The target was a nuclease from Micrococcales, possibly a single domain of it.

Target sequence: MSNPSRTDVLPIQEVVAKASPSAWLDGLVLSSRPAELTVVLLDGGVRTLTTGAGAPVGEPVAVHPVAELVAVGGVWFSARAEVAVEA

Starting nanobody, numbered sequentially along the chain: QVQLQESGGGLVQPGGSLRLSCTASESNVRFLLMGWYRQISGKERELVARIMLSTGATDYSDSVKGRFTITRDNTKNTVYLQMNSLKRGDTAVYYCNAYYLLGGEVHEIWGQGTQVTVSS

The predicted pose of the binder on its target:
């Protein structure tokens, strides 16, 4: 059984996120696919994330863009934002 | 059919206040995220304020922090934008924007817009 708080997150990501807690952005899931999560954030941004995190459509989440994390149900996952949004 | 109706826009002097309302039509849908954007003539539409309906979390653009307040009404599917200390630079068309859940999918919808003019 894996540690509930352990995922693909590197120690440096944890350090950055803990040092910058105000950088977390609240949002919700627009779509979820294997290895891909699209979210809309309170700051108005829509982000497509490459991540192992899964979450139902409409689920509240938080994104840390500096540490490259997404939080789902309090659990942190590595999440890399895509450079461009394709039409 | 889900529709958004904005109201409360108008002409106001600098330093004045307005309250915008955005009401979603009655339907069997769950609204998740609602907010306000504005478009200043000749510029791109920009976020003004948003509220996550499930948690009450809010965000504001830097240009309106401390002057504008977004709230949700206990009456379902309505949000308000209280705009205080209005400046000429706040003149814009203000659009309500919402995300709602229907049929297991999240949908985005925009209102038609309401004009706010700050002028003496």
């Amino acid at each position: 059984m894996s540690n509930p708080s352990r995922t693909d997150v590197l120690p440096i990501q944890e350090v950055v996120a803990k040092a910058s807690p105000s950088a977390w952005l609240d949002g919700l899931v627009l779509s979820s696919r294997p290895a891909e999560l699209t979210v809309v954030l309170l700051d108005g941004g829509v982000r497509t994330l490459t991540t192992g995190a899964g979450a139902p459509v409409g689920e509240p989440v938080a994104v840390h863009p500096v540490a490259e994390l997404v939080a789902v149900g309090g659990v942190w996952f590595s999440a890399r934002a895509e450079v461009a949004v394709e039409a | 059919q889900v529709q958004l109706q904005e109201s409360g826009g108008g002409l106001v002097q600098p330093g004045g206040s307005l309250r915008l309302s955005c009401t979603a039509s009655e339907s069997n849908v769950r609204f998740l995220l609602m907010g306000w954007y504005r478009q200043i003539s000749g510029k791109e539409r920009e976020l003004v304020a948003r509220i996550m309906l499930s948690t009450g979390a809010t965000d504001y653009s830097d240009s309106v922090k401390g002057r504008f307040t977004i709230t949700r009404d206990n009456t379902k599917n309505t949000v308000y934008l209280q705009m205080n200390s209005l400046k000429r630079g706040d003149t814009a068309v203000y659009y309500c924007n919402a995300y709602y859940l229907l049929g297991g999918e999240v949908h985005e919808i925009w209102g038609q817009g309401t004009q706010v003019t700050v002028s003496s």

All structures and outcomes here came from computational prediction rather than measurement.

## Mutant 1: Y99W

With Y99W in CDR3, the binder was predicted to bind worse than the starting design. Tyrosine lay against the target's L30 and V40, and tryptophan reached the same pair. The larger ring found no new partner, though the contacts alone did not explain the loss.

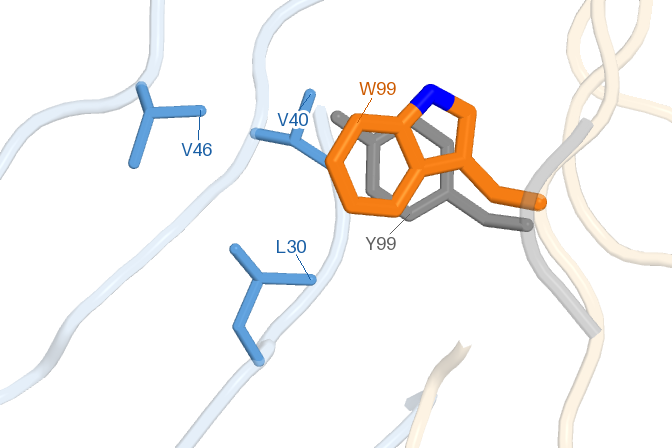
Y99W beside target L30, V40 and V46, with the old side chain gray, the new one orange and target residues blue. The close-ups each come from a single predicted structure, whose polar contacts are dashed; the text counts only contacts that most of the models share.

## Mutant 2: L32F

L32F, in CDR1, made the binder far inferior to the starting design in predicted binding. Leucine had rested on the target's L28, whereas the mutant could not be placed reliably on the target. Phenylalanine is also hydrophobic, so its size or rigid shape was the likelier problem.

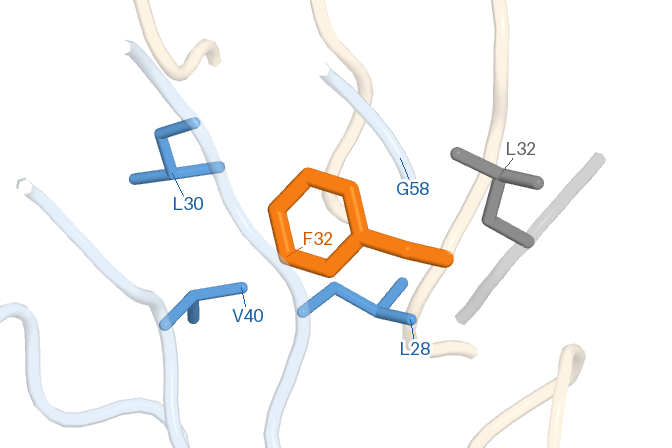
L32F with target L28, L30, V40 and G58.

## Mutant 3: S54G, Y99I, G104L

With S54G in CDR2 and Y99I and G104L in CDR3, predicted recognition was far poorer, and no dependable binding arrangement emerged. The binder's S54 and G104 had only grazed target P60 and V57, respectively, while Y99 had covered L30 and V40. Losing that ring may have mattered, but the three effects could not be separated.

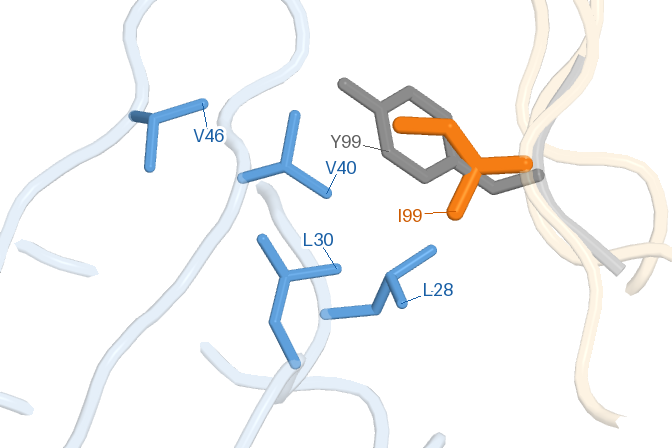
Y99I, with the mutant laid onto the earlier design's pose, near target L28, L30, V40 and V46.

## Mutant 4: L33W, R50L, S54W

The computed outcome for L33W in CDR1 with R50L and S54W in CDR2 was a large loss. The binder's L33 had contacted target L28 and V40, and its R50 had lain against L42 while hydrogen bonding to the backbone of L41. The mutant's position on the target was uncertain. Leucine cannot make a side-chain hydrogen bond, and two tryptophans add considerable bulk, but no single substitution could be blamed.

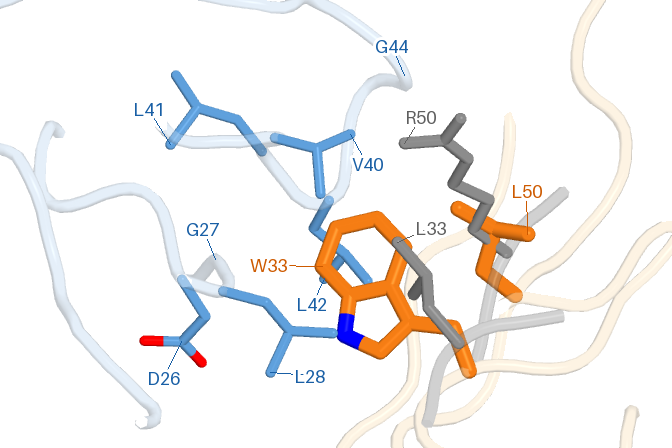
L33W and R50L with target D26, G27, L28, V40, L41, L42 and G44.

## Mutant 5: I51Y

Predicted affinity decreased following I51Y in CDR2. Isoleucine had only brushed the target's L42, and tyrosine made no consistent contact, although the binder's T55 now met target P60. This position usually faces a nanobody's core, so the ring may have disturbed the loop's support. The starting design remained the best design so far.

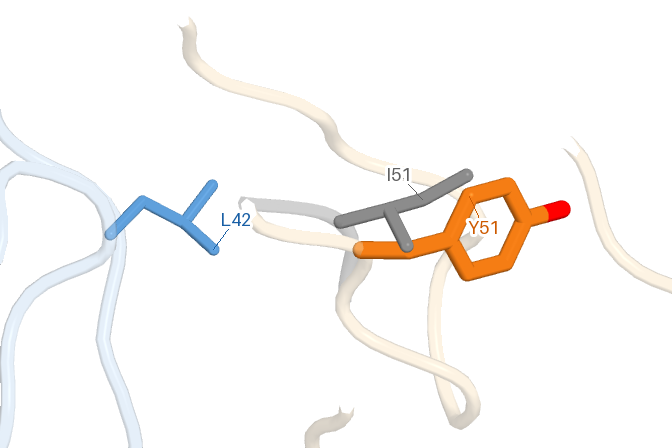
I51Y near target L42.

## Mutant 6: V106G

With V106G in CDR3, the binder was expected to bind far worse. Valine had nestled among the target's L28, L30 and V57, and with glycine the complex could not be modelled with confidence. Removing the side chain probably left this hydrophobic patch uncovered and may also have loosened the loop.

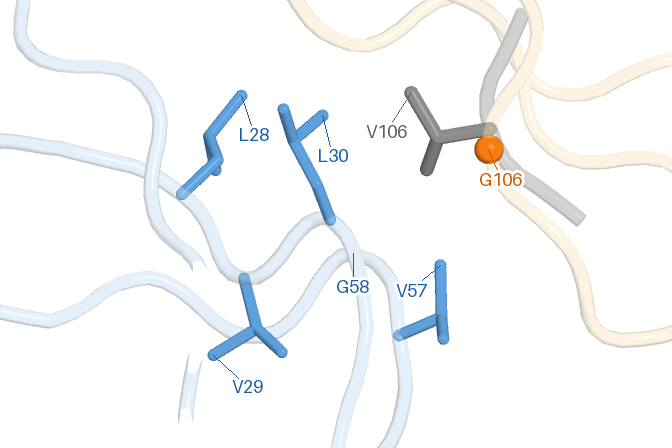
V106G with target L28, V29, L30, V57 and G58.

## Mutant 7: D59M

In terms of modelled binding, D59M in CDR2 made the binder superior to the starting design. Aspartate had contacted the target's L42, and methionine reached both L42 and D43. A flexible, nonpolar chain probably suited the leucine better, and it removed a negative charge near the acidic D43. This mutant became the best design so far.

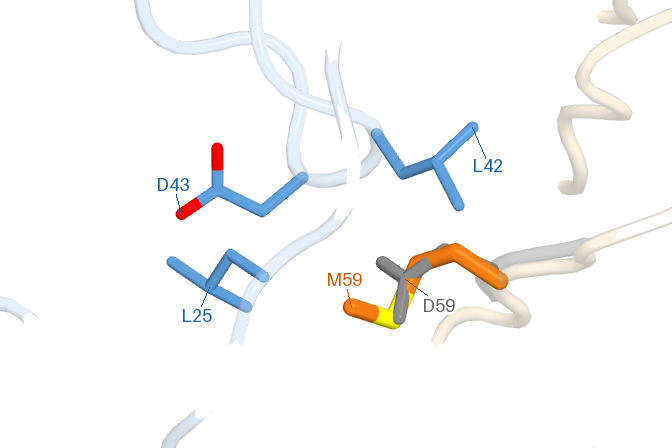
D59M with target L25, L42 and D43.

## Mutant 8: L33M, T58L, L101I

With L33M in CDR1, T58L in CDR2 and L101I in CDR3, predicted recognition was better. Methionine at 33 kept leucine's contacts with target L28 and V40 and added L42. Isoleucine at 101 settled against target V57, which leucine had only skimmed, while position 58 stayed at the fringe of target L42. Fuller hydrophobic coverage was a reasonable explanation, though no substitution was tested alone. All three joined D59M in the best design so far.

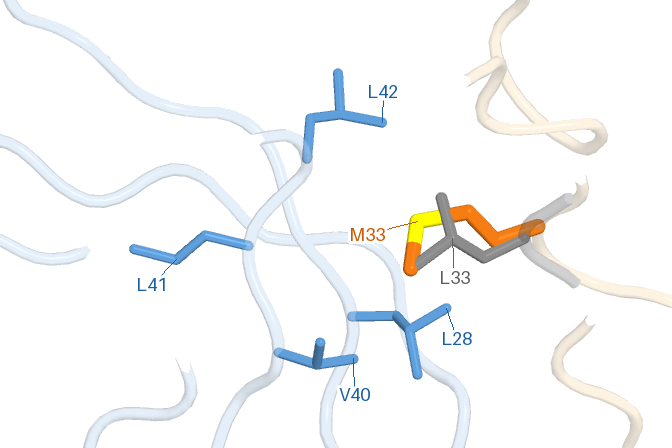
L33M with target L28, V40, L41 and L42.

## Mutant 9: S54V

The computed outcome for S54V in CDR2 was about even with the best design so far. Serine and valine each made only glancing contact with the target's P60, so the added hydrophobic surface probably had little to cover. Serine was retained.

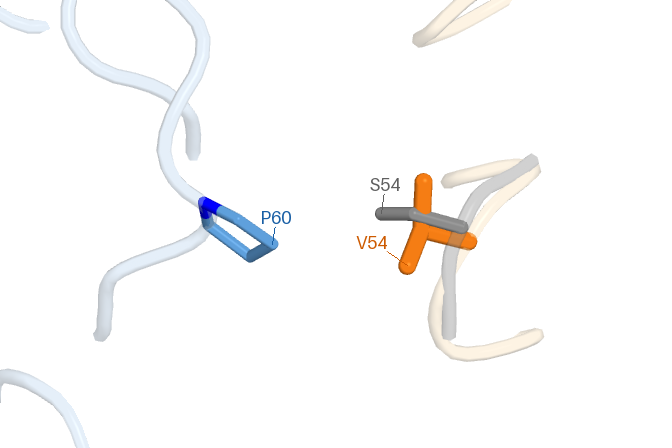
S54V near target P60.

## Mutant 10: M52Y

Predicted affinity fell sharply following M52Y in CDR2. Methionine had lain over the target's D26 and G27, and the tyrosine mutant had no reliable placement. Glycine leaves the target's backbone exposed, and a flexible chain could probably follow that surface more closely than a rigid ring. Methionine stayed.

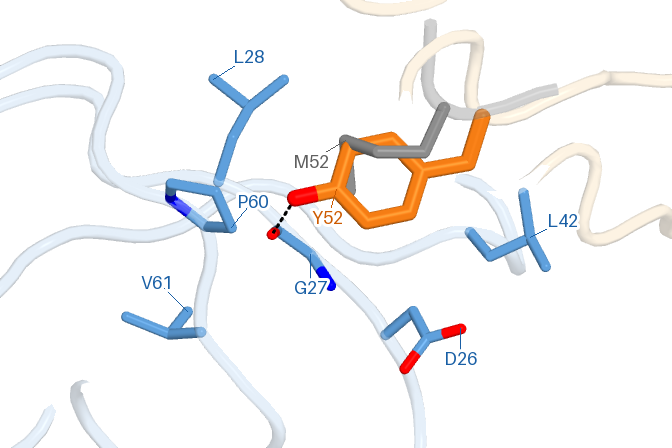
M52Y with target D26, G27, L28, L42, P60 and V61.

## Mutant 11: T55N

With T55N in CDR2, the binder was predicted to bind about as well as the best design so far. Threonine had leaned on the target's P60, whereas asparagine formed a hydrogen bond to D26. A new hydrogen bond need not help, since it replaces bonds to water and here also cost a nonpolar contact. Threonine was kept.

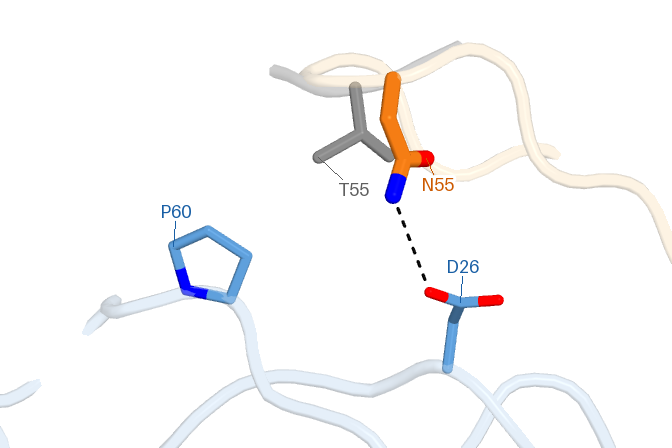
T55N with target D26 and P60.

## Mutant 12: L32V

L32V made the binder inferior to the best design so far in predicted binding. In that design, CDR1's L32 touched both L28 and G58 of the target. Valine kept only L28, and the binder's V106 lost its own contact with that residue. The shorter side chain apparently underfilled the site and unsettled a neighbor, so it was not adopted.

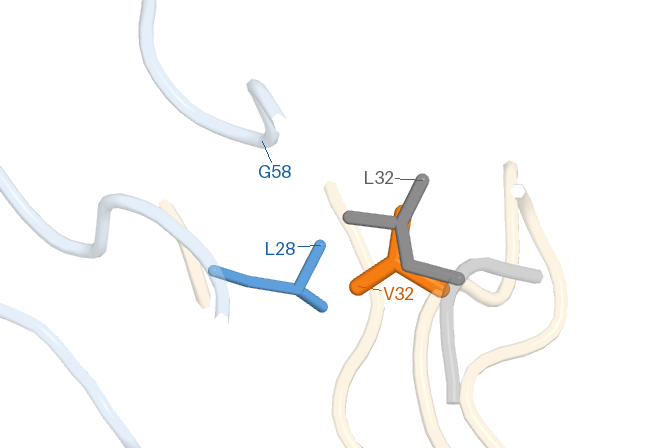
L32V with target L28 and G58.

## Mutant 13: L32W

In the L32W mutant, predicted recognition was far poorer. Leucine's fit against target L28 and G58 gave way to an uncertain binding arrangement. Together with the phenylalanine and valine results, this suggested a space too tight for aromatic rings but too deep for valine. Leucine remained.

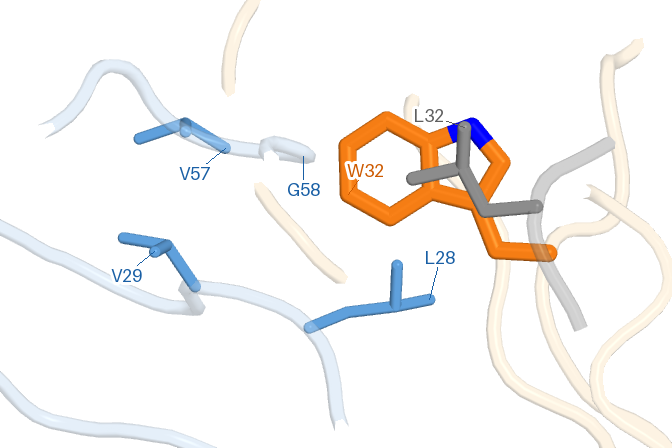
L32W with target L28, V29, V57 and G58.

## Mutant 14: V106L

The computed outcome for V106L in CDR3 was essentially a tie with the best design so far. Leucine kept valine's contacts with target L28 and L30 but lost V57, and the binder's Y99 no longer met L30. The patch seemed to tolerate a slightly larger aliphatic chain without rewarding it, and valine was retained.

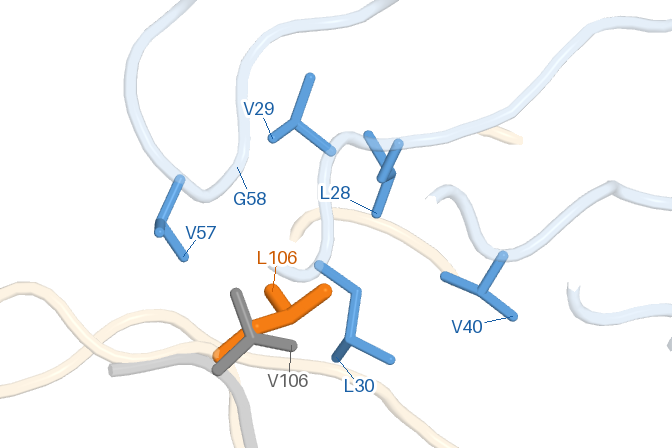
V106L with target L28, V29, L30, V40, V57 and G58.

## Mutant 15: V106F

Predicted affinity dropped steeply following V106F. Phenylalanine kept valine's partners on the target, L28, L30 and V57, and added V40 and G58, while the binder's M33 lost V40. Touching more residues did not mean fitting better: the ring may have crowded the interface, though the contacts did not establish this. The substitution was discarded.

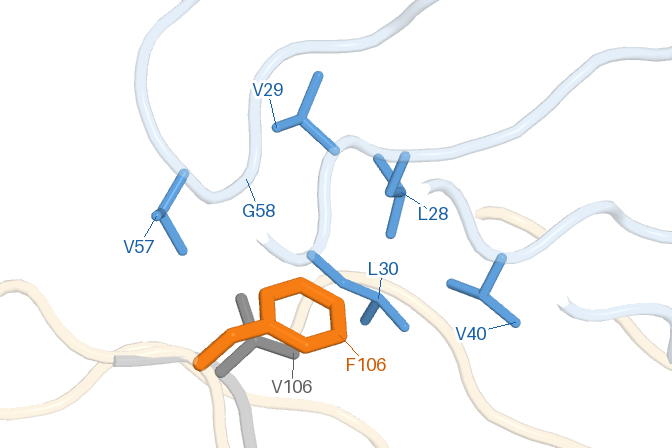
V106F with target L28, V29, L30, V40, V57 and G58.

## Mutant 16: R50N

With R50N in CDR2, the binder was predicted to bind better than the best design so far. Arginine had hydrogen bonded to the backbone of target L41. Asparagine bonded to the backbone of L42 instead and preserved the close contact with that residue. The binder's M59 also gained target L25, while M33 lost V40. A compact, neutral amide may have satisfied the backbone without holding a long, charged chain among leucines. This substitution was carried forward.

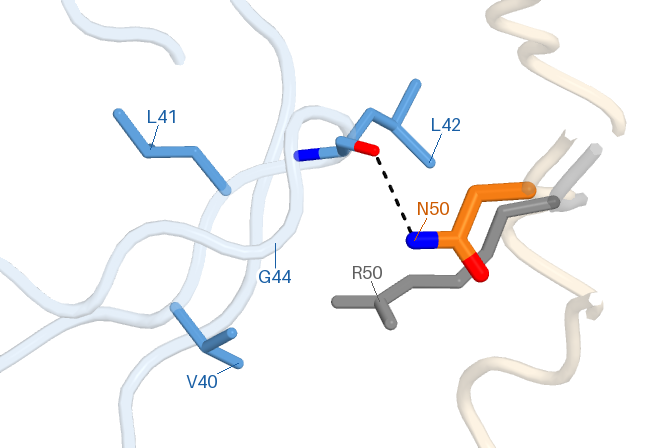
R50N with target V40, L41, L42 and G44.

## What the target wants

The best design overall carried L33M, R50N, T58L, D59M and L101I. It was predicted to bind far better than the starting design, with a confidently modelled interface.

Final sequence: QVQLQESGGGLVQPGGSLRLSCTASESNVRFLMMGWYRQISGKERELVANIMLSTGALMYSDSVKGRFTITRDNTKNTVYLQMNSLKRGDTAVYYCNAYYILGGEVHEIWGQGTQVTVSS

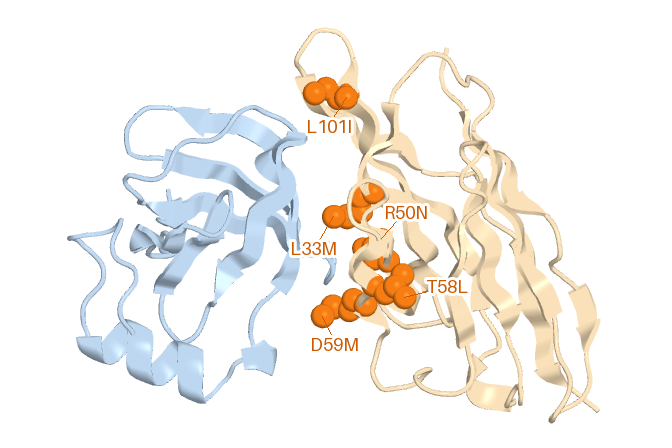
The final complex, with the target pale blue, the binder pale orange and side chains that differ from the start as orange spheres.

The predictions favored closely fitted, mostly nonpolar side chains over the target's hydrophobic strands. Around target L28, L30, V40 and V57, they preferred leucine at binder position 32, valine or leucine at 106, and tyrosine over tryptophan at 99. The binder's M33 and I101 also covered this surface, although their support came only from a combined mutant.

Around target L42 and D43, the predictions favored methionine over aspartate at binder position 59, and at 50 a small, neutral side chain able to hydrogen bond to the backbone. The binder's framework L47 also met D43, but was never varied. Over target D26 and G27, flexible methionine was preferred to tyrosine at binder position 52. At the edge, near target P60, binder positions 54 and 55 accepted modest changes without benefit.

The main thing to avoid was added aromatic bulk, which lowered predicted binding at binder positions 32, 51, 52, 99 and 106. Trimming too far, to valine at 32 or glycine at 106, was also disfavored.